User: Which surface of the target does this 80-residue minibinder cover? The target is a cupin type-2 domain-containing protein from Actinomycetes.

Target sequence: MSLVMPAYPPYPPARYTGEKGEVSARLKRRDEPPNLELGGTKYHYLATQKTTDGDFGLYRVDIAPAGGGPGPHFHKTMSESFFVLSGSMRMHDGRDWVDASAGDYLYVPPGGVHGFRNESDQPASILILFAPGAPREDYFEGFPGLADMTDDQRREFFVAHDNFWVQ

Starting binder: MSGRVGEYKVVVAVDRYGDNTVVIPKVVKRGGEIVSVRNMIFLDLSDDEIVENVRRLSKRLGEVLPLVLELVRKELERKR

In silico complex, binder last:
């Protein structure tokens, strides 16, 4: 009987074709100023569609006490993950609003209904990951204009940014 | 819908998507500084319940809050 060595799982095709490694890592420090600050919410663009060549977007969002957040909605082009860095969050898992605290993680596949908000009297901080990448900066940066738009313009804004409110 | 109190301008929009109501208040200080901008969504709540939740979630607005709530009530009625 010959030995049959199990094959290990294949990796995807190589995306780097050079023969030597490169100096290409990019460090962002925790204390760098936010890219966007809207009232009580600070947005840190840790990685974007542009900086990752479409792979993902990663944002740290620091939310003031009673800072709120979006209610139930879903996306068609991207998955979304939430990791609680500090404080307490209320997260909608498609069925219920549930409590989440530091270290908790929520994965939302495309089409998954979700929401989040800081209802506590303390600040909260979360990481939000979108995969694949999307121009999510334009969505966040559009918020100051929403209340000044017509109803039709707002509806088009949400659709254009892959944001579909339930029901 | 908009209004002013002191050095603040408040603009509120409301959209309805079935039983979901999206409430979008924005508070701007003289000179253009954005004090607050929110996207709040409420499922299966009456208009009175929505207003009370906006109050609870917006306590940090202090002296501006009564105007925000007034404009939210007006927009909820207009979008009924």
């Amino acid at each position: 009987m010959s030995l049959v060595m199990p094959a290990y799982p294949p990796y995807p095709p190589a995306r780097y074709t050079g023969e030597k490694g490169e100096v290409s890592a990019r460090l962002k420090r925790r204390d760098e100023p936010p890219n966007l600050e809207l009232g009580g919410t600070k947005y840190h663009y840790l990685a974007t569609q542009k900086t990752t060549d479409g792979d993902f977007g990663l944002y740290r969002v620091d939310i003031a006490p009673a800072g709120g957040g979006p209610g139930p909605h879903f996306h068609k082009t991207m998955s979304e993950s939430f990791f609680v860095l500090s404080g307490s969050m209320r997260m909608h898992d498609g069925r219920d609003w549930v409590d989440a605290s530091a270290g908790d993680y929520l994965y939302v596949p495309p089409g998954g209904v979700h929401g989040f908000r800081n209802e506590s009297d303390q600040p909260a901080s979360i990481l939000i990951l979108f995969a694949p990448g999307a121009p999510r900066e334009d969505y966040f940066e559009g918020f100051p204009g929403l209340a000044d738009m017509t109803d039709d313009q707002r509806r088009e804004f949400f659709v254009a940014h892959d944001n579909f409110w339930v029901q | 819908m908009s209004g002013r109190v002191g050095e603040y301008k408040v603009v509120v929009a409301v959209d309805r998507y079935g039983d979901n109501t999206v409430v979008i208040p924005k508070v701007v200080k003289r000179g253009g500084e954005i004090v607050s901008v929110r996207n709040m969504i409420f499922l299966d709540l009456s208009d009175d319940e929505i207003v009370e939740n906006v109050r609870r979630l917006s306590k940090r607005l202090g002296e501006v809050l009564p105007l925000v709530l007034e404009l939210v009530r007006k927009e909820l009625e207009r979008k009924r």

Advisor: The binder lays its strands across a helical region bearing hydrophobic and charged side chains, a loop rich in glycine and proline, and the tail of the target sequence. All structures and outcomes here come from computation, and none is measured. Each mutant is compared with the baseline, the best design so far.

User: What does Ala13Ile do in the binder's second strand?

Advisor: It underperforms in silico by a wide margin. Alanine rests against the target's Ala147 and Arg154, whereas the mutant cannot be placed on the target with confidence. A larger, branched side chain probably does not fit there.

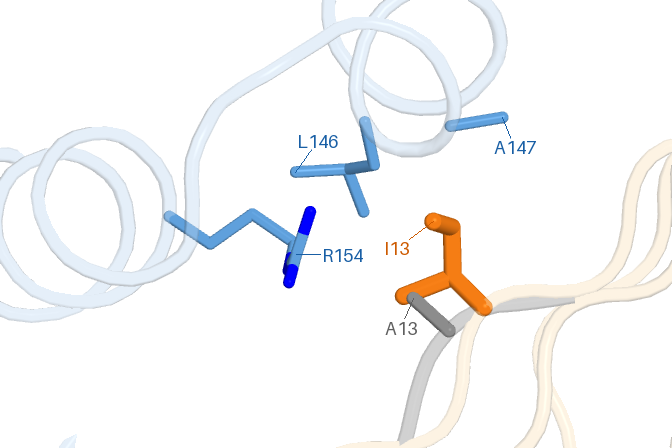
Ala13Ile, with the old side chain in gray, the new one in orange, and target residues Leu146, Ala147 and Arg154 in blue. Each close-up shows one of several predicted models, with close polar atoms joined by dashes; the text follows the consensus of the predictions, so the two can differ.

User: And Lys79Leu, in the binder's second helix?

Advisor: This mutant underperforms the baseline. Lysine forms a salt bridge with target Asp151, although it also lies near the positive Arg154. Leucine cannot pair with a charge, which may matter, but there is no reliable model of this complex to show the cause.

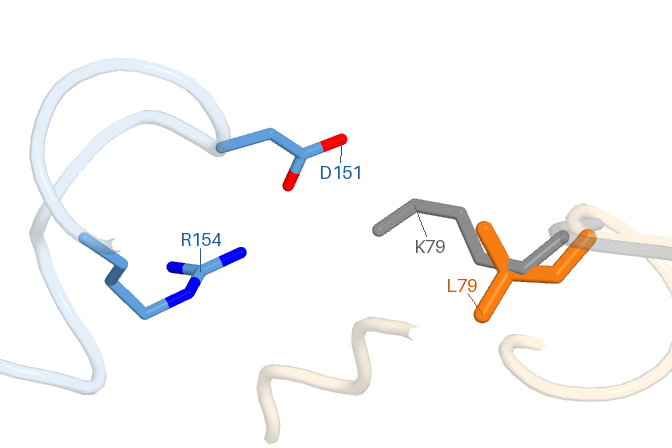
Lys79Leu beside target Asp151 and Arg154.

User: What about Arg56Lys, in the binder's first helix?

Advisor: It performs about the same, so arginine stays. Arginine only grazes target Ala66 and Glu119, and lysine grazes Ala66 alone, so there seems to be little at stake.

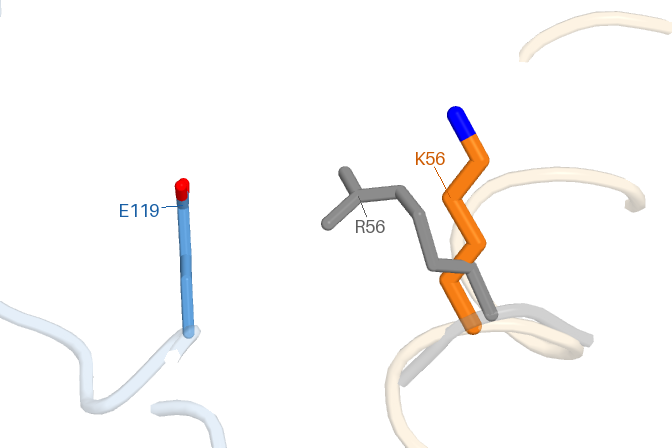
Arg56Lys with target Glu119.

User: How does Asn39Ile fare in the binder's fourth strand?

Advisor: It far outperforms the start in silico and becomes the baseline. Asparagine merely brushes the target's Gly69, Pro70, Tyr139, Phe143 and Leu146. Isoleucine settles against Phe143, Leu146 and Phe158, a hydrophobic patch that likely suits a hydrocarbon side chain better than a polar amide, which is costly to bury without partners. The gain comes even though binder Arg38 loses its hydrogen bond to the backbone of target Gly67.

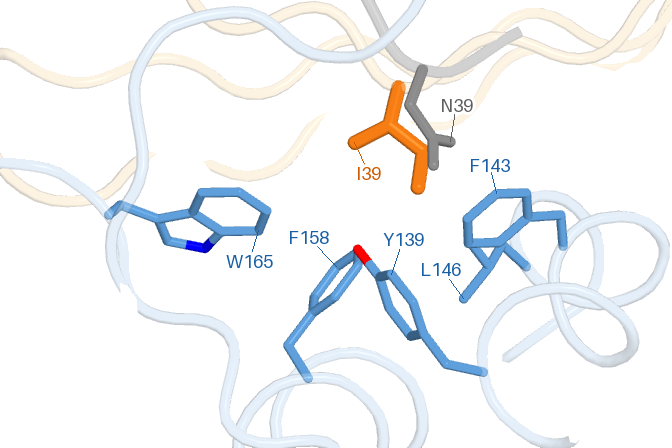
Asn39Ile among target Tyr139, Phe143, Leu146, Phe158 and Trp165.

User: What happens with Lys79Ile in the binder?

Advisor: The mutant underperforms and is set aside. Lysine's salt bridge to target Asp151 disappears, and isoleucine finds no lasting contact. Binder Arg78 takes over both the bridge and the position near target Arg154. Meanwhile, binder Asp15 and Val37 lose their packing against target Arg154 and Phe143, respectively, so the cost may lie in this wider rearrangement.

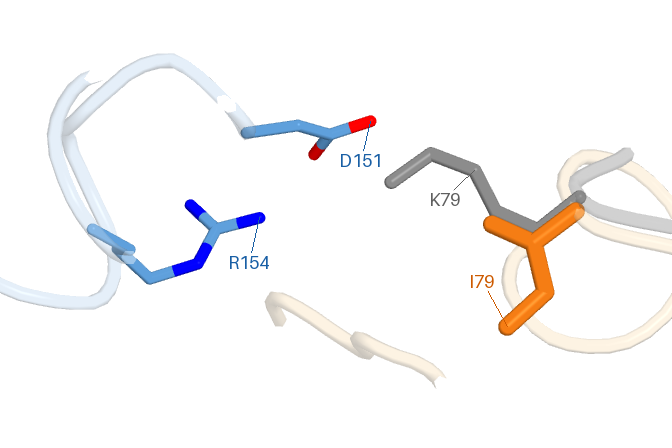
Lys79Ile near target Asp151 and Arg154.

User: And Asp15His, in the binder's second strand?

Advisor: Histidine underperforms aspartate in silico. Aspartate lies against target Arg154 and forms a salt bridge with it, despite the nearby negative Asp151. Histidine touches the target's Asp151, Arg154 and Arg155 and hydrogen-bonds to Arg154, but this apparently does not replace the charge pair.

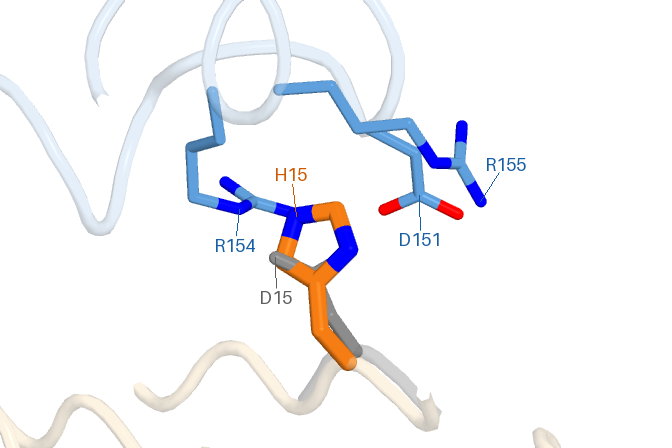
Asp15His with target Asp151, Arg154 and Arg155.

User: What does Val22Phe do in the binder's third strand?

Advisor: It heavily underperforms the baseline. Valine sits against target Trp165, and phenylalanine reaches Phe158 as well. However, binder Val37 comes away from target Phe143, and binder Ile41 from target Gly71. The ring may act as a wedge, gaining its own contact while displacing others.

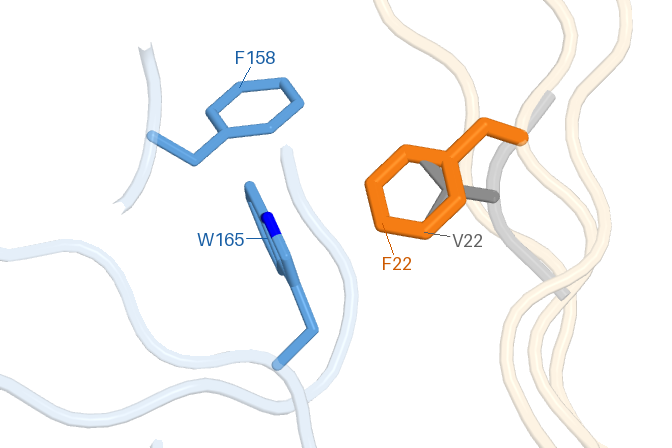
Val22Phe next to target Phe158 and Trp165.

User: How about Asp15Trp in the binder?

Advisor: This change underperforms by a large margin. Tryptophan spreads over target Asp151, Arg154, Arg155, Phe158 and Trp165 but, like histidine, gives up the salt bridge to Arg154. Packing is also lost between binder Lys26 and target Pro144, and between binder Val37 and target Phe143. Together, the two mutants suggest that charge matters more here than contact area, with bulk adding a further cost.

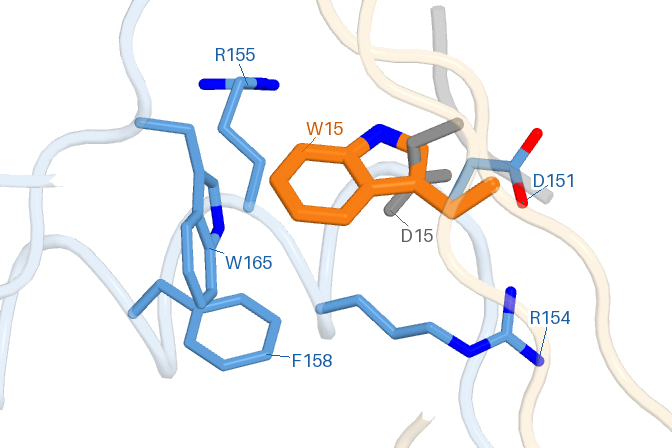
Asp15Trp amid target Asp151, Arg154, Arg155, Phe158 and Trp165.

User: What comes of Lys59Arg, in the binder's first helix?

Advisor: Arginine outperforms lysine in silico and joins Ile39 in the baseline. Lysine has no persistent partner on the target. Arginine leans on the target's Ala66, hydrogen-bonds to the backbone of Glu119 and Ser120, and forms a salt bridge with Asp121. Its broad guanidinium group can donate hydrogen bonds in several directions, which probably suits this acidic loop. Binder Arg38 also gains a hydrogen bond to the backbone of target Ala66, and binder Arg60 meets target Pro65.

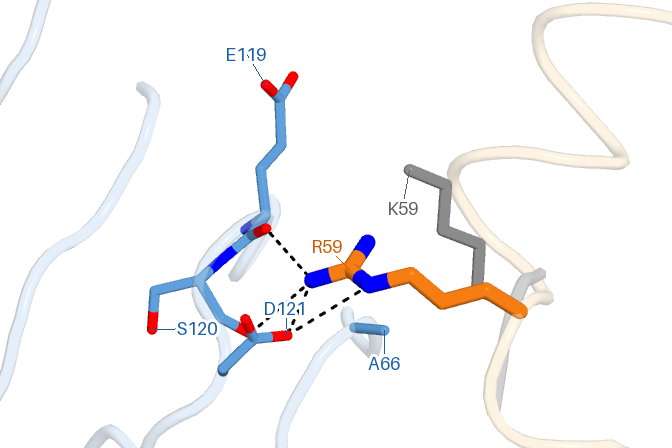
Lys59Arg with target Ala66, Glu119, Ser120 and Asp121.

User: And Arg60Lys, at the next binder position?

Advisor: The result is about level, and the baseline stands. Arginine lies against target Pro65 and Ala66, while lysine only skims them and Asp121. That packing seems to contribute little.

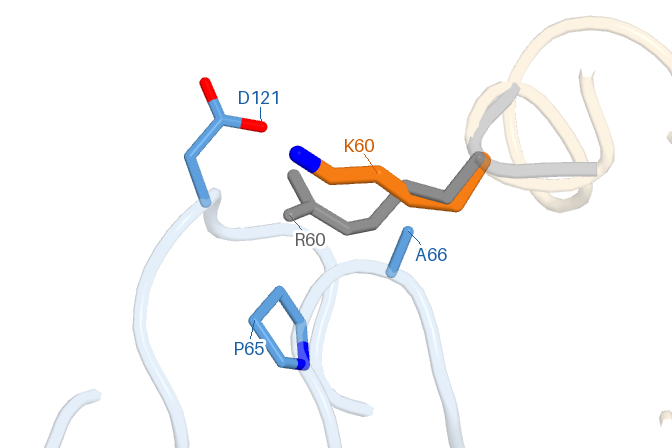
Arg60Lys alongside target Pro65, Ala66 and Asp121.

User: What does Ile41Ser do in the binder's fourth strand?

Advisor: It outperforms the baseline in silico and is carried forward. Isoleucine contacts target Pro70, Gly71 and Trp165. Serine still touches Trp165 and hydrogen-bonds to the backbone of Gly71. Elsewhere, binder Asn20 gains a hydrogen bond to the backbone of target Pro72, and binder Ile39 and Met40 reach target Trp165 and Gly68, respectively. In exchange, binder Ile24 leaves target Ala147, and binder Arg59 loses its bond to target Ser120. A small polar side chain plausibly fits more closely against the exposed backbone of this glycine-rich loop.

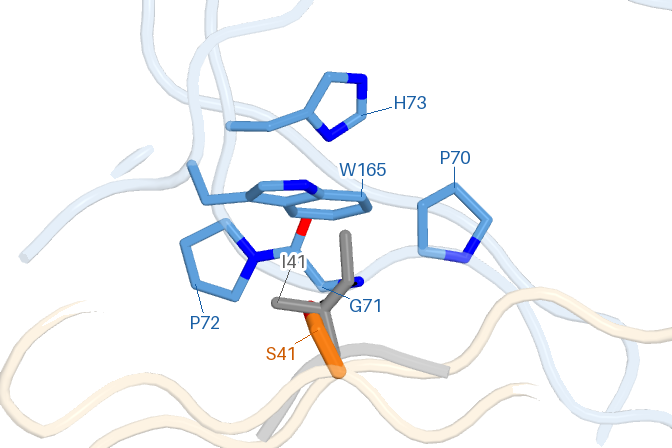
Ile41Ser with target Pro70, Gly71, Pro72, His73 and Trp165.

User: How does the binder change Arg56Lys fare on this baseline?

Advisor: Again it roughly ties and is not kept. Arginine now forms a salt bridge with target Glu119 while sitting near the positive Arg117, and lysine just brushes target Ala66. Losing an attraction and a repulsion together may even out. Binder Arg59 also recovers its hydrogen bond to the backbone of target Ser120.

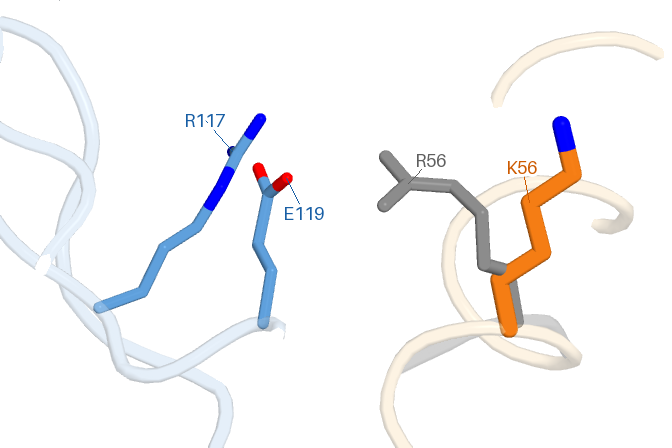
Arg56Lys near target Arg117 and Glu119.

User: What about Tyr17Glu, in the binder's second strand?

Advisor: The two are comparable in silico, so tyrosine remains. Tyrosine rests on target Arg155, Trp165 and Gln167. Glutamate keeps the latter two contacts and forms a salt bridge with Arg155, while binder Ile24 picks up target Arg154. The charge pair appears to substitute for the ring's packing without improving on it.

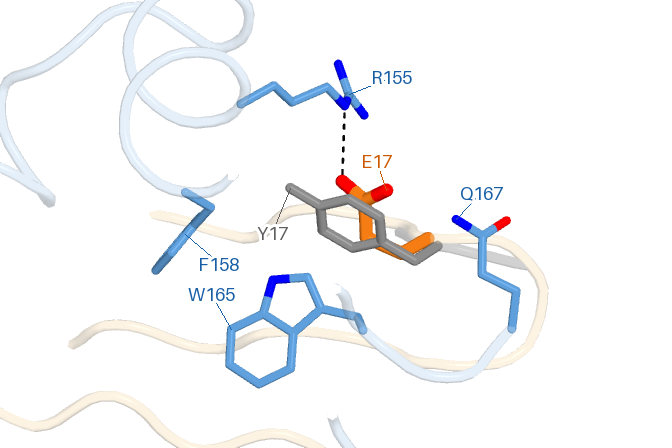
Tyr17Glu among target Arg155, Phe158, Trp165 and Gln167.

User: And Lys79Tyr in the binder?

Advisor: It roughly matches the baseline, which keeps its lysine. Tyrosine hardly reaches target Asp151, binder Arg78 takes over the salt bridge, and binder Arg38 loses its packing against target Gly67. Lysine is therefore replaceable on this baseline. Arg78 also steps in for the isoleucine mutant, which underperforms an earlier baseline, so that handover does not explain the differing outcomes.

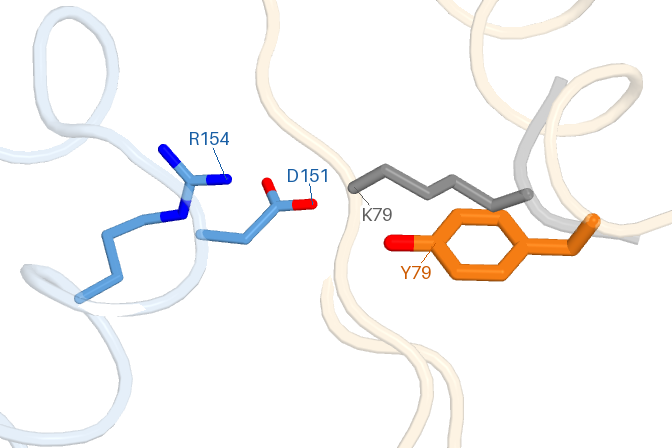
Lys79Tyr beside target Asp151 and Arg154.

User: What does Ile34Lys do in the loop before the binder's fourth strand?

Advisor: It makes no clear difference in silico and is not adopted. Isoleucine touches target Pro144, whereas lysine holds no stable contact. Binder Lys26 gains contact with target Ala147, and binder Val35 forms a backbone hydrogen bond with target Gly39. These may offset the losses, which include binder Arg59's bond to target Glu119 and binder Arg60's contact with target Ala66.

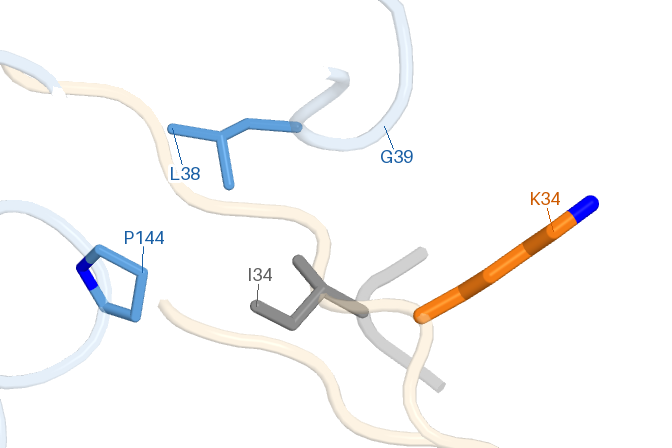
Ile34Lys with target Leu38, Gly39 and Pro144.

User: Which design is best overall?

Advisor: The one carrying Asn39Ile, Ile41Ser and Lys59Arg. It far outperforms the start in silico, and its interface is predicted with confidence.

Its sequence: MSGRVGEYKVVVAVDRYGDNTVVIPKVVKRGGEIVSVRIMSFLDLSDDEIVENVRRLSRRLGEVLPLVLELVRKELERKR

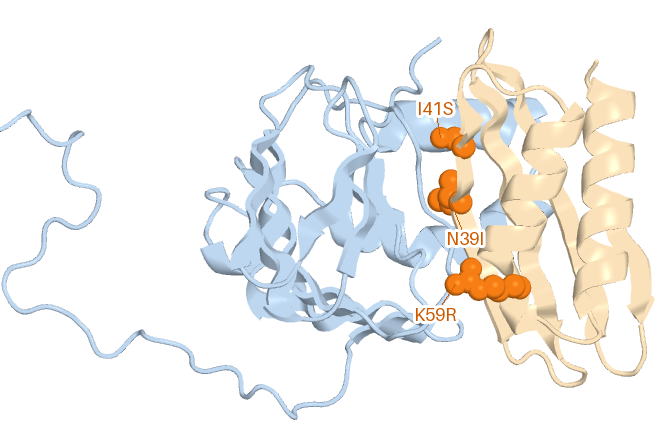
The whole final complex, with the target in pale blue, the binder in pale orange, and the side chains changed by Asn39Ile, Ile41Ser and Lys59Arg as orange spheres.

User: What does this target want from a binder?

Advisor: The predictions favor a hydrophobic side chain such as isoleucine at binder position 39, facing target Phe143, Leu146, Phe158 and Trp165. Along the target's loops they favor hydrogen-bond donors: a small serine at binder position 41 for the backbone of target Gly71, and arginine at binder position 59 for the backbone of target Glu119 and the charge of Asp121. They also favor keeping binder Ala13 and Val22 compact, and binder Asp15 negative opposite target Arg154.

Binder positions 17, 34, 56 and 60 tolerate the changes tried. At binder position 79, lysine and tyrosine are comparable, while leucine and isoleucine underperform on earlier baselines. Above all, the predictions argue against extra bulk at binder positions 13, 15 and 22, even where a larger side chain touches more of the target.